# Fitting a helical minibinder to a CdiI immunity protein domain

A helical phenylalanine, flanked by aliphatic and acidic side chains, marked the site on the target, a CdiI immunity protein domain-containing protein from Streptomycetaceae. Every structure and binding outcome described here was predicted by computation rather than measured.

Target sequence: MWPNAVANALSCFERAFNQPGRYLDASEFEAPGVGDARDDLEWAMRHLPPGAQQDLGRLITRIDEEFERRTLPDPNNIELAVFGWWWTRMRER

Starting minibinder, 87 residues: SPAEEQFQPLKRAFIFLLKKLKEESGAEWIDEYIRQAEAAKSFEEIVAIYNKIRPRVQELAKRSARLRKIAELLERLMGLINEVMSQ

Here is the predicted structure of the unmutated complex.
Amino acid sequence: MWPNAVANALSCFERAFNQPGRYLDASEFEAPGVGDARDDLEWAMRHLPPGAQQDLGRLITRIDEEFERRTLPDPNNIELAVFGWWWTRMRER
Amino acid sequence: SPAEEQFQPLKRAFIFLLKKLKEESGAEWIDEYIRQAEAAKSFEEIVAIYNKIRPRVQELAKRSARLRKIAELLERLMGLINEVMSQ
């Protein structure tokens, strides 16, 4: 059973990945978007009990693989790497 | 040292976010603080700059979702800087 923030973040990625097209639509990056969802998952990995962290870690691995396949690095956002690698793939628009 | 290695990336992120705030808001007062941030040589200077402008950043954040997100990232950046400073 996931806390609401984790469940909402996982649902955000499920909806985003179910959309057609090779790359995620720019609207998926608008707040609250997939970047915010991934932030919530990162927070959860620091705060959940170890067993829950292991289960969530497996889901995150699959999410990160799909996210990388469905996005491009944005050189204009390299400075956002301080917040997590996924922010360097965020569209400005 | 690890803190010294993190200074330039965190300073660049601060400057980047101030530039985005200026682009999204059109607020010319931000330019002075970009100049101050470019000259900063310590985390303490970066935090002091942001503390001076924080109320005005929060007012800008009320204007749009994009401006609110930039303000949230600035707050998160200050959290990262404080974590590094406490090490």

In the starting model, binder Leu17 on helix 1 and Leu73, Arg76, Leu77 and Leu80 on helix 4 gathered around target Phe83. Each candidate carried binder mutations and was compared with the current lead, the best design up to that point.

## Around target Phe83 and Glu79

With p.Leu73Val, computed binding went down sharply. Binder Leu73 had rested against target Phe83, and the valine candidate could not be placed reliably. The shorter, β-branched side chain may have fallen short of the ring.

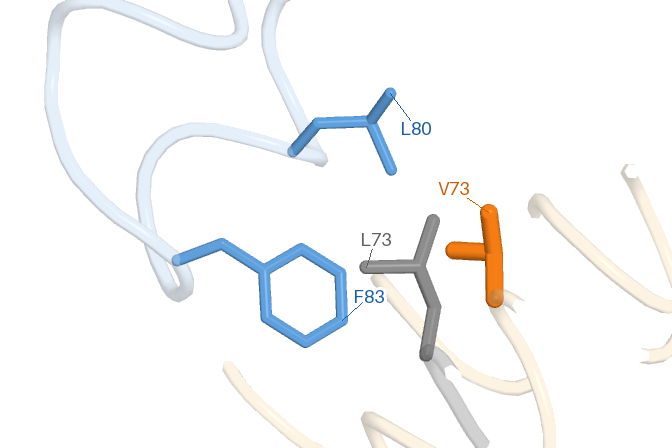
Binder p.Leu73Val, with the old side chain in gray, the new one in orange, and target Leu80 and Phe83 in blue. Here and below, any dashes link polar atoms that lie close in one sampled model; the text goes by what most predictions agree on, which may be fewer bonds.

The mutation p.Arg12Lys was expected to reduce affinity. On helix 1, arginine had packed against target Glu79 and formed a salt bridge with it, whereas lysine only grazed it. Charge alone apparently could not reproduce arginine's reach and geometry.

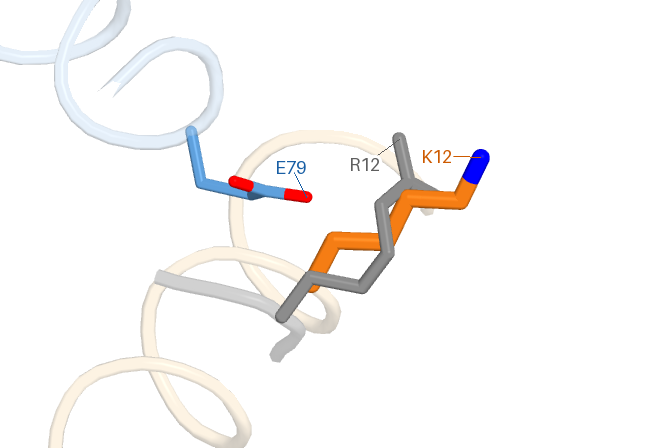
Binder p.Arg12Lys beside target Glu79.

Predicted binding was far weaker with p.Leu17Trp. The leucine had touched target Phe83, and no dependable complex emerged with tryptophan, suggesting too little room for an indole ring.

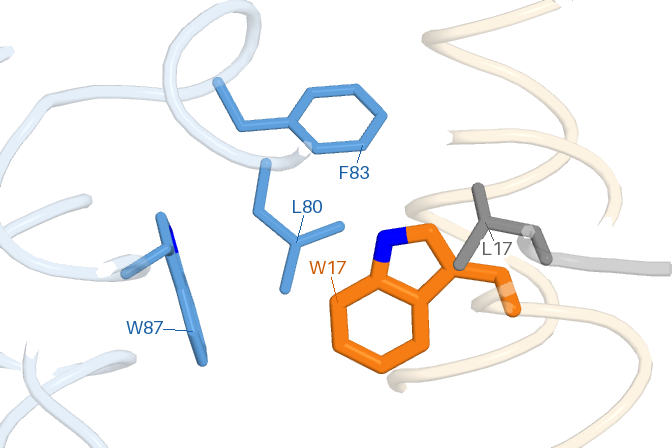
Binder p.Leu17Trp with target Leu80, Phe83 and Trp87.

The candidate p.Leu73Tyr/p.Arg76Ile was expected to be a much weaker binder, and its placement was uncertain. Both original residues had contacted target Phe83. Binder Arg76 had also hydrogen-bonded to that residue's backbone and paired with target Asp39, which an isoleucine side chain cannot do, though either mutation could have been responsible.

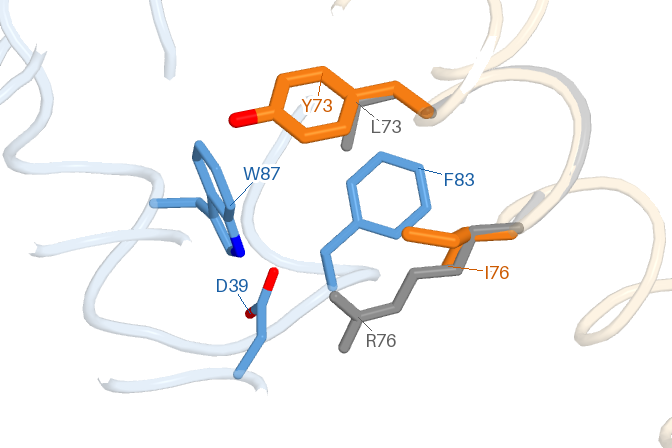
Binder p.Leu73Tyr/p.Arg76Ile, overlaid on the earlier pose, with target Asp39, Phe83 and Trp87.

With p.Arg76Phe/p.Leu80Tyr, the modelled interface deteriorated severely, leaving no trustworthy arrangement. The pair removed the charge facing target Asp39 and put rigid rings at positions bordering target Phe83, possibly crowding it.

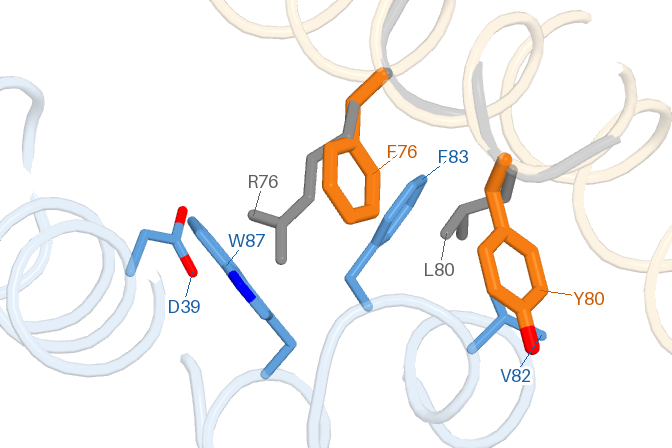
Binder p.Arg76Phe/p.Leu80Tyr, overlaid on the earlier pose, with target Asp39, Val82 and Phe83.

Computed binding went down with p.Ala13Val. Alanine on helix 1 had sat against target Val82; valine also reached Glu79 and Phe83, but binder Arg76 lost its hydrogen bond to the target backbone. The added bulk may have shifted the binder enough to outweigh the extra packing.

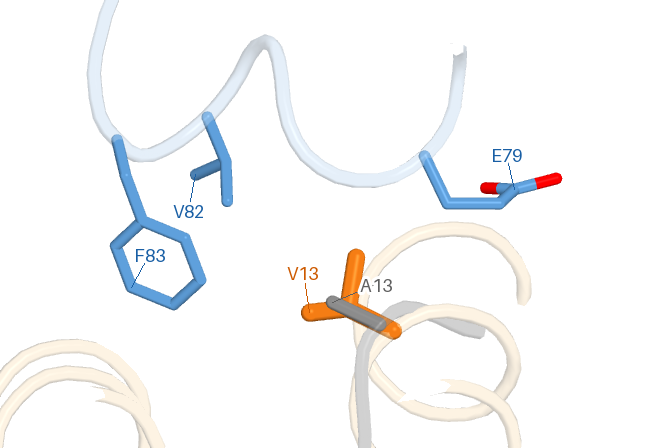
Binder p.Ala13Val among target Glu79, Val82 and Phe83.

## Helix 1 and the target surface from Asn76 to Phe83

The combination p.Leu10Trp/p.Phe16Arg/p.Leu17Val/p.Leu80Trp was expected to reduce affinity greatly. Binder Leu10 had contacted target Val82, binder Phe16 had covered target Asn76, Glu79 and Leu80, and the other two leucines had met target Phe83. Size and charge changed across this largely nonpolar face, and without a credible complex no single cause could be identified.

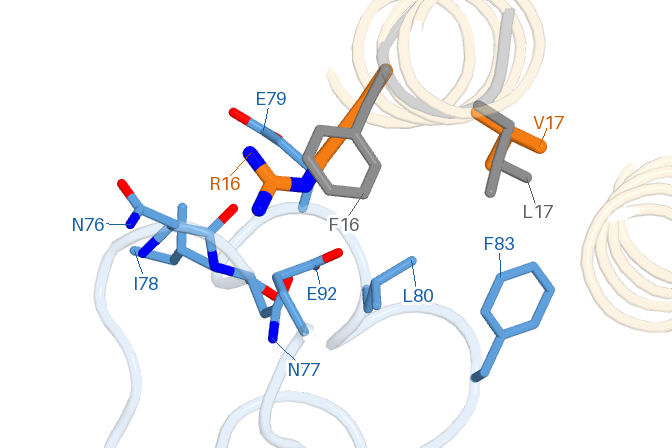
Binder p.Phe16Arg/p.Leu17Val, overlaid on the earlier pose, with target Asn76, Glu79, Leu80 and Phe83.

With p.Arg12Asn/p.Phe16Leu, the modelled interface improved, and this candidate replaced the starting design as the current lead. Binder Asn12 still lay against target Glu79, without the salt bridge, while Leu16 kept target Glu79 and Leu80 but released Asn76. Elsewhere, binder Ala13 gained packing with target Glu79, binder Leu17 reached target Leu80, and binder Lys20 hydrogen-bonded to target Asn77. The smaller side chains may have let helix 1 settle closer, compensating for the lost salt bridge, but their separate contributions were unknown.

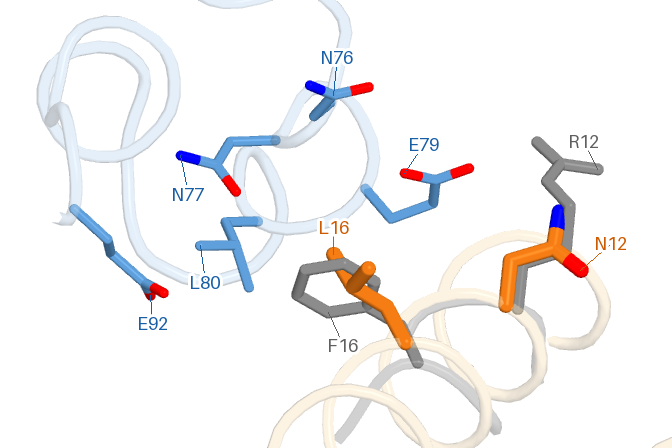
Binder p.Arg12Asn/p.Phe16Leu with target Asn76, Asn77, Glu79 and Leu80.

## The nonpolar centre and target Asp39

Predicted binding was much weaker for p.Asn12Ala/p.Leu17Asp/p.Lys69Arg/p.Arg76Lys, which had no well-defined docking position. Binder Asn12 had touched target Glu79, while Lys69 and Arg76 had paired with target Asp36 and Asp39. A plausible culprit was binder Asp17, which introduced a carboxylate where leucine had met nonpolar target Leu80 and Phe83.

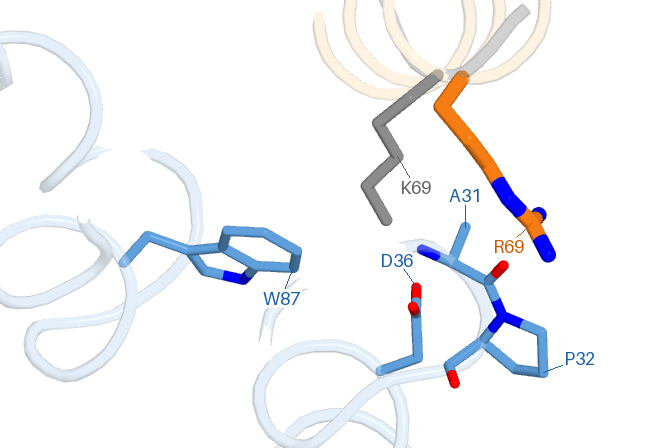
Binder p.Lys69Arg, overlaid on the earlier pose, with target Ala31, Asp36 and Trp87.

With p.Ala13Met/p.Leu80Met, computed binding went down steeply and the binder's orientation became uncertain. Binder Ala13 had fitted against target Glu79 and Val82, and binder Leu80 against target Phe83. Crowding at position 13 would agree with the valine result, although the second methionine might also have mattered.

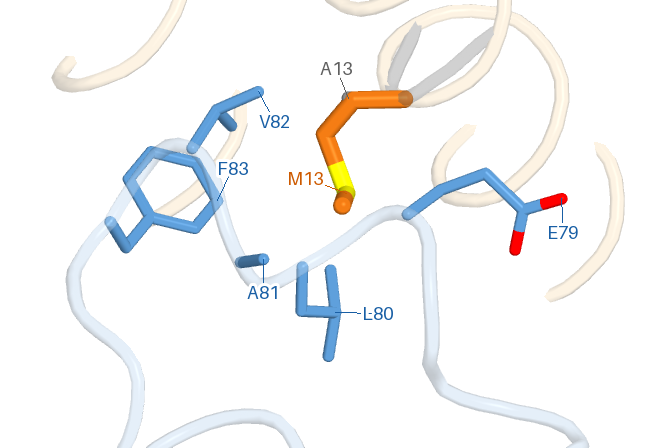
Binder p.Ala13Met, overlaid on the earlier pose, with target Glu79, Val82 and Phe83.

On its own, p.Arg76Lys was expected to enhance affinity, and it was carried forward. Lysine preserved both the salt bridge to target Asp39 and the packing against Phe83. Binder Lys20 lost packing with target Glu92, as did binder Lys69 with target Trp87, so the contacts did not explain the gain. The same mutation had appeared in a rejected combination, showing how grouped changes can conceal a useful one.

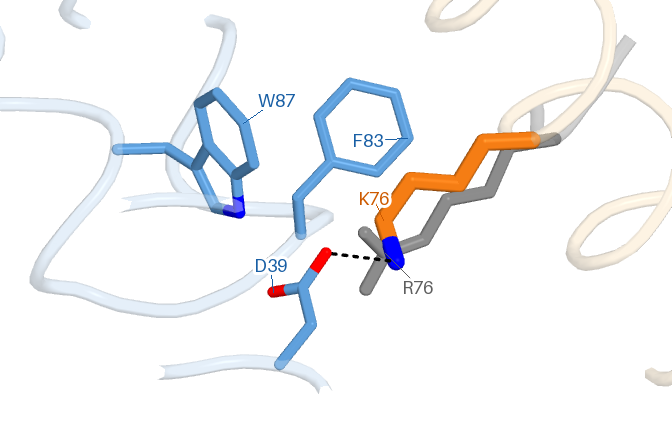
Binder p.Arg76Lys with target Asp39, Phe83 and Trp87.

The modelled interface deteriorated greatly with p.Leu16Asn/p.Lys76Thr, and no reliable fit was found. Asparagine put a polar amide where leucine had covered target Glu79 and Leu80. Threonine lacked the charge and length with which lysine had engaged target Asp39 and Phe83. Either change could have been costly.

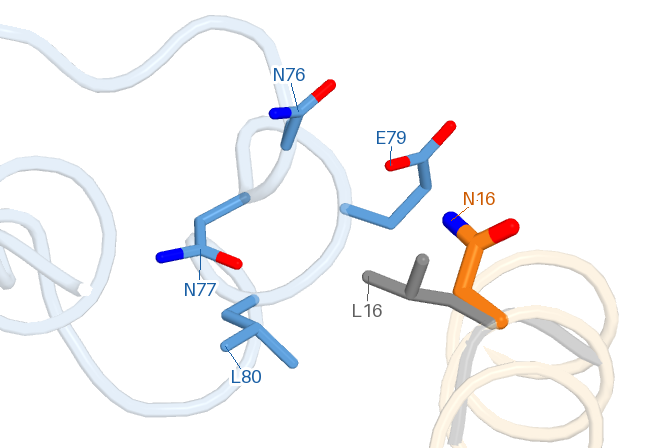
Binder p.Leu16Asn, overlaid on the earlier pose, with target Asn76, Asn77, Glu79 and Leu80.

## Helix 4, from the acidic rim to target Phe83

The mutation p.Glu72Gln left predicted binding essentially unchanged and was not adopted. Glutamate had lain near the like charge of target Asp36, whereas glutamine merely brushed target Ala31. Relieving that apparent repulsion seemed to matter little.

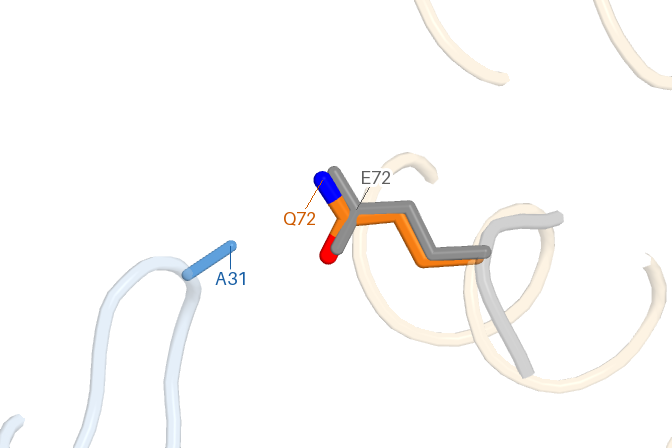
Binder p.Glu72Gln near target Ala31.

The candidate p.Ala27Glu/p.Arg66Tyr/p.Glu72Gln/p.Leu80Lys was expected to be a stronger binder and became the current lead. Binder Arg66 had only skimmed target Glu92 and Arg93; tyrosine, offering a ring and a hydroxyl, both packed against Glu92 and hydrogen-bonded to it. Binder position 80 exchanged target Phe83 for Val82, presumably using lysine's methylene chain, and binder Ala65 gained contact with target Glu30. Binder loop position 27 made no lasting contact before or after. Tyr66 offered an attractive explanation, but only p.Glu72Gln had been tested alone.

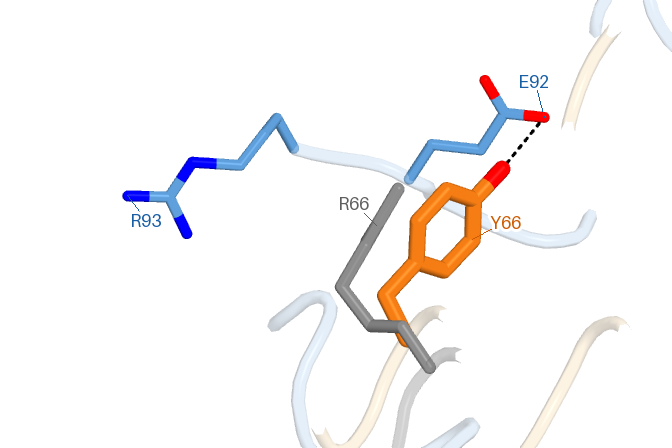
Binder p.Arg66Tyr beside target Glu92 and Arg93.

For p.Pro9Val/p.Leu17Phe/p.Tyr66His/p.Leu73Trp, predicted binding was far weaker, with no convincing complex. Binder Pro9 had scarcely reached target Val82, and Tyr66 had engaged target Glu92. Binder Leu17 had nestled against target Leu80 and Phe83, and binder Leu73 against target Phe83, Trp87 and Met90. Aromatic replacements for these leucines may have overfilled the centre.

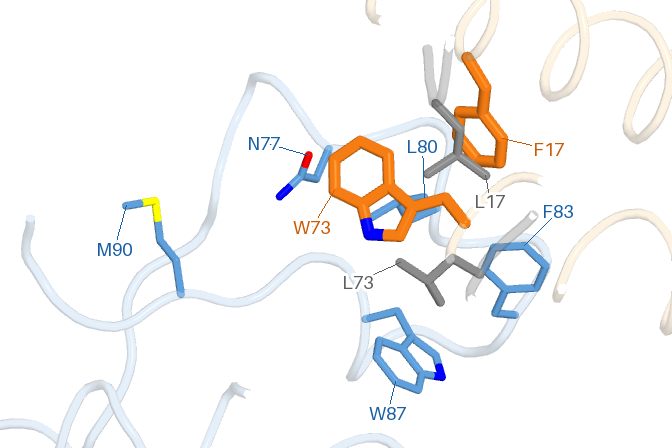
Binder p.Leu17Phe/p.Leu73Trp with target Leu80, Phe83, Trp87 and Met90.

The set p.Asn12Pro/p.Tyr66Met/p.Leu73Pro/p.Lys80Arg was expected to reduce affinity drastically. The former contacts with target Glu79, Glu92, Val82 and the Phe83 patch gave way to an unresolved placement. Proline lacks a backbone amide hydrogen and probably disturbed both contacting helices, while methionine removed the tyrosine hydroxyl.

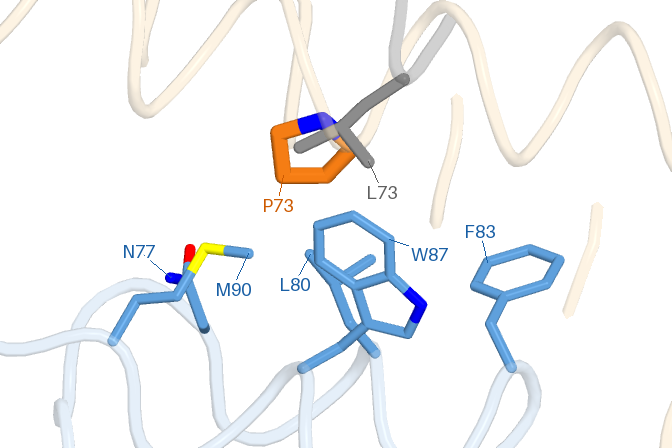
Binder p.Leu73Pro with target Leu80, Phe83, Trp87 and Met90.

## The interface as a whole

The best design carried p.Arg12Asn/p.Phe16Leu/p.Ala27Glu/p.Arg66Tyr/p.Glu72Gln/p.Arg76Lys/p.Leu80Lys. Its predicted binding was far stronger than that of the starting design, and its interface was modelled with confidence.

Final sequence: SPAEEQFQPLKNAFILLLKKLKEESGEEWIDEYIRQAEAAKSFEEIVAIYNKIRPRVQELAKRSAYLRKIAQLLEKLMGKINEVMSQ

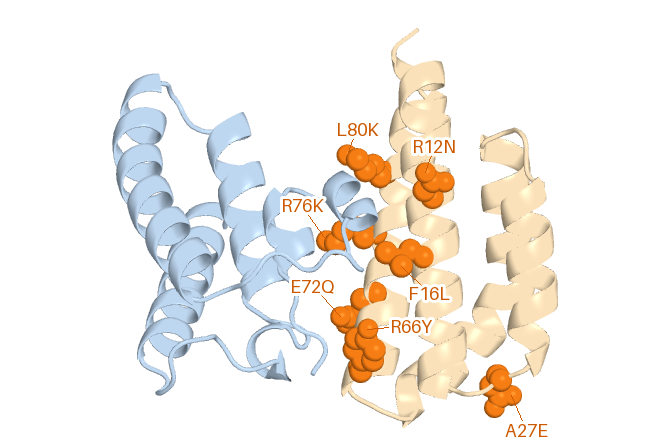
The final complex, with the target in pale blue, the binder in pale orange and side chains differing from the start as orange spheres.

The predictions favored leucines at binder positions 17 and 73 around target Phe83, accompanied by Leu77, which was never varied. Along target Glu79, Leu80 and Val82, they favored a small alanine at binder position 13 and the pairing of Asn12 with Leu16, with Leu10 retained. At the rim, lysine at binder position 76 was preferred for spanning target Asp39 and Phe83. The favored design also presented Lys20 to target Asn77 and Glu92, Tyr66 to target Glu92, Lys69 to target Phe29 and Met90, and Lys80 to target Val82.

The predictions disfavored extra bulk at binder positions 13 and 17, valine at 73, and lysine in place of arginine at 12. Less directly, through combined mutations, they argued against aromatics at 73, polar or charged residues at 16 and 17, loss of the positive charge at 76, and new prolines within the contacting helices.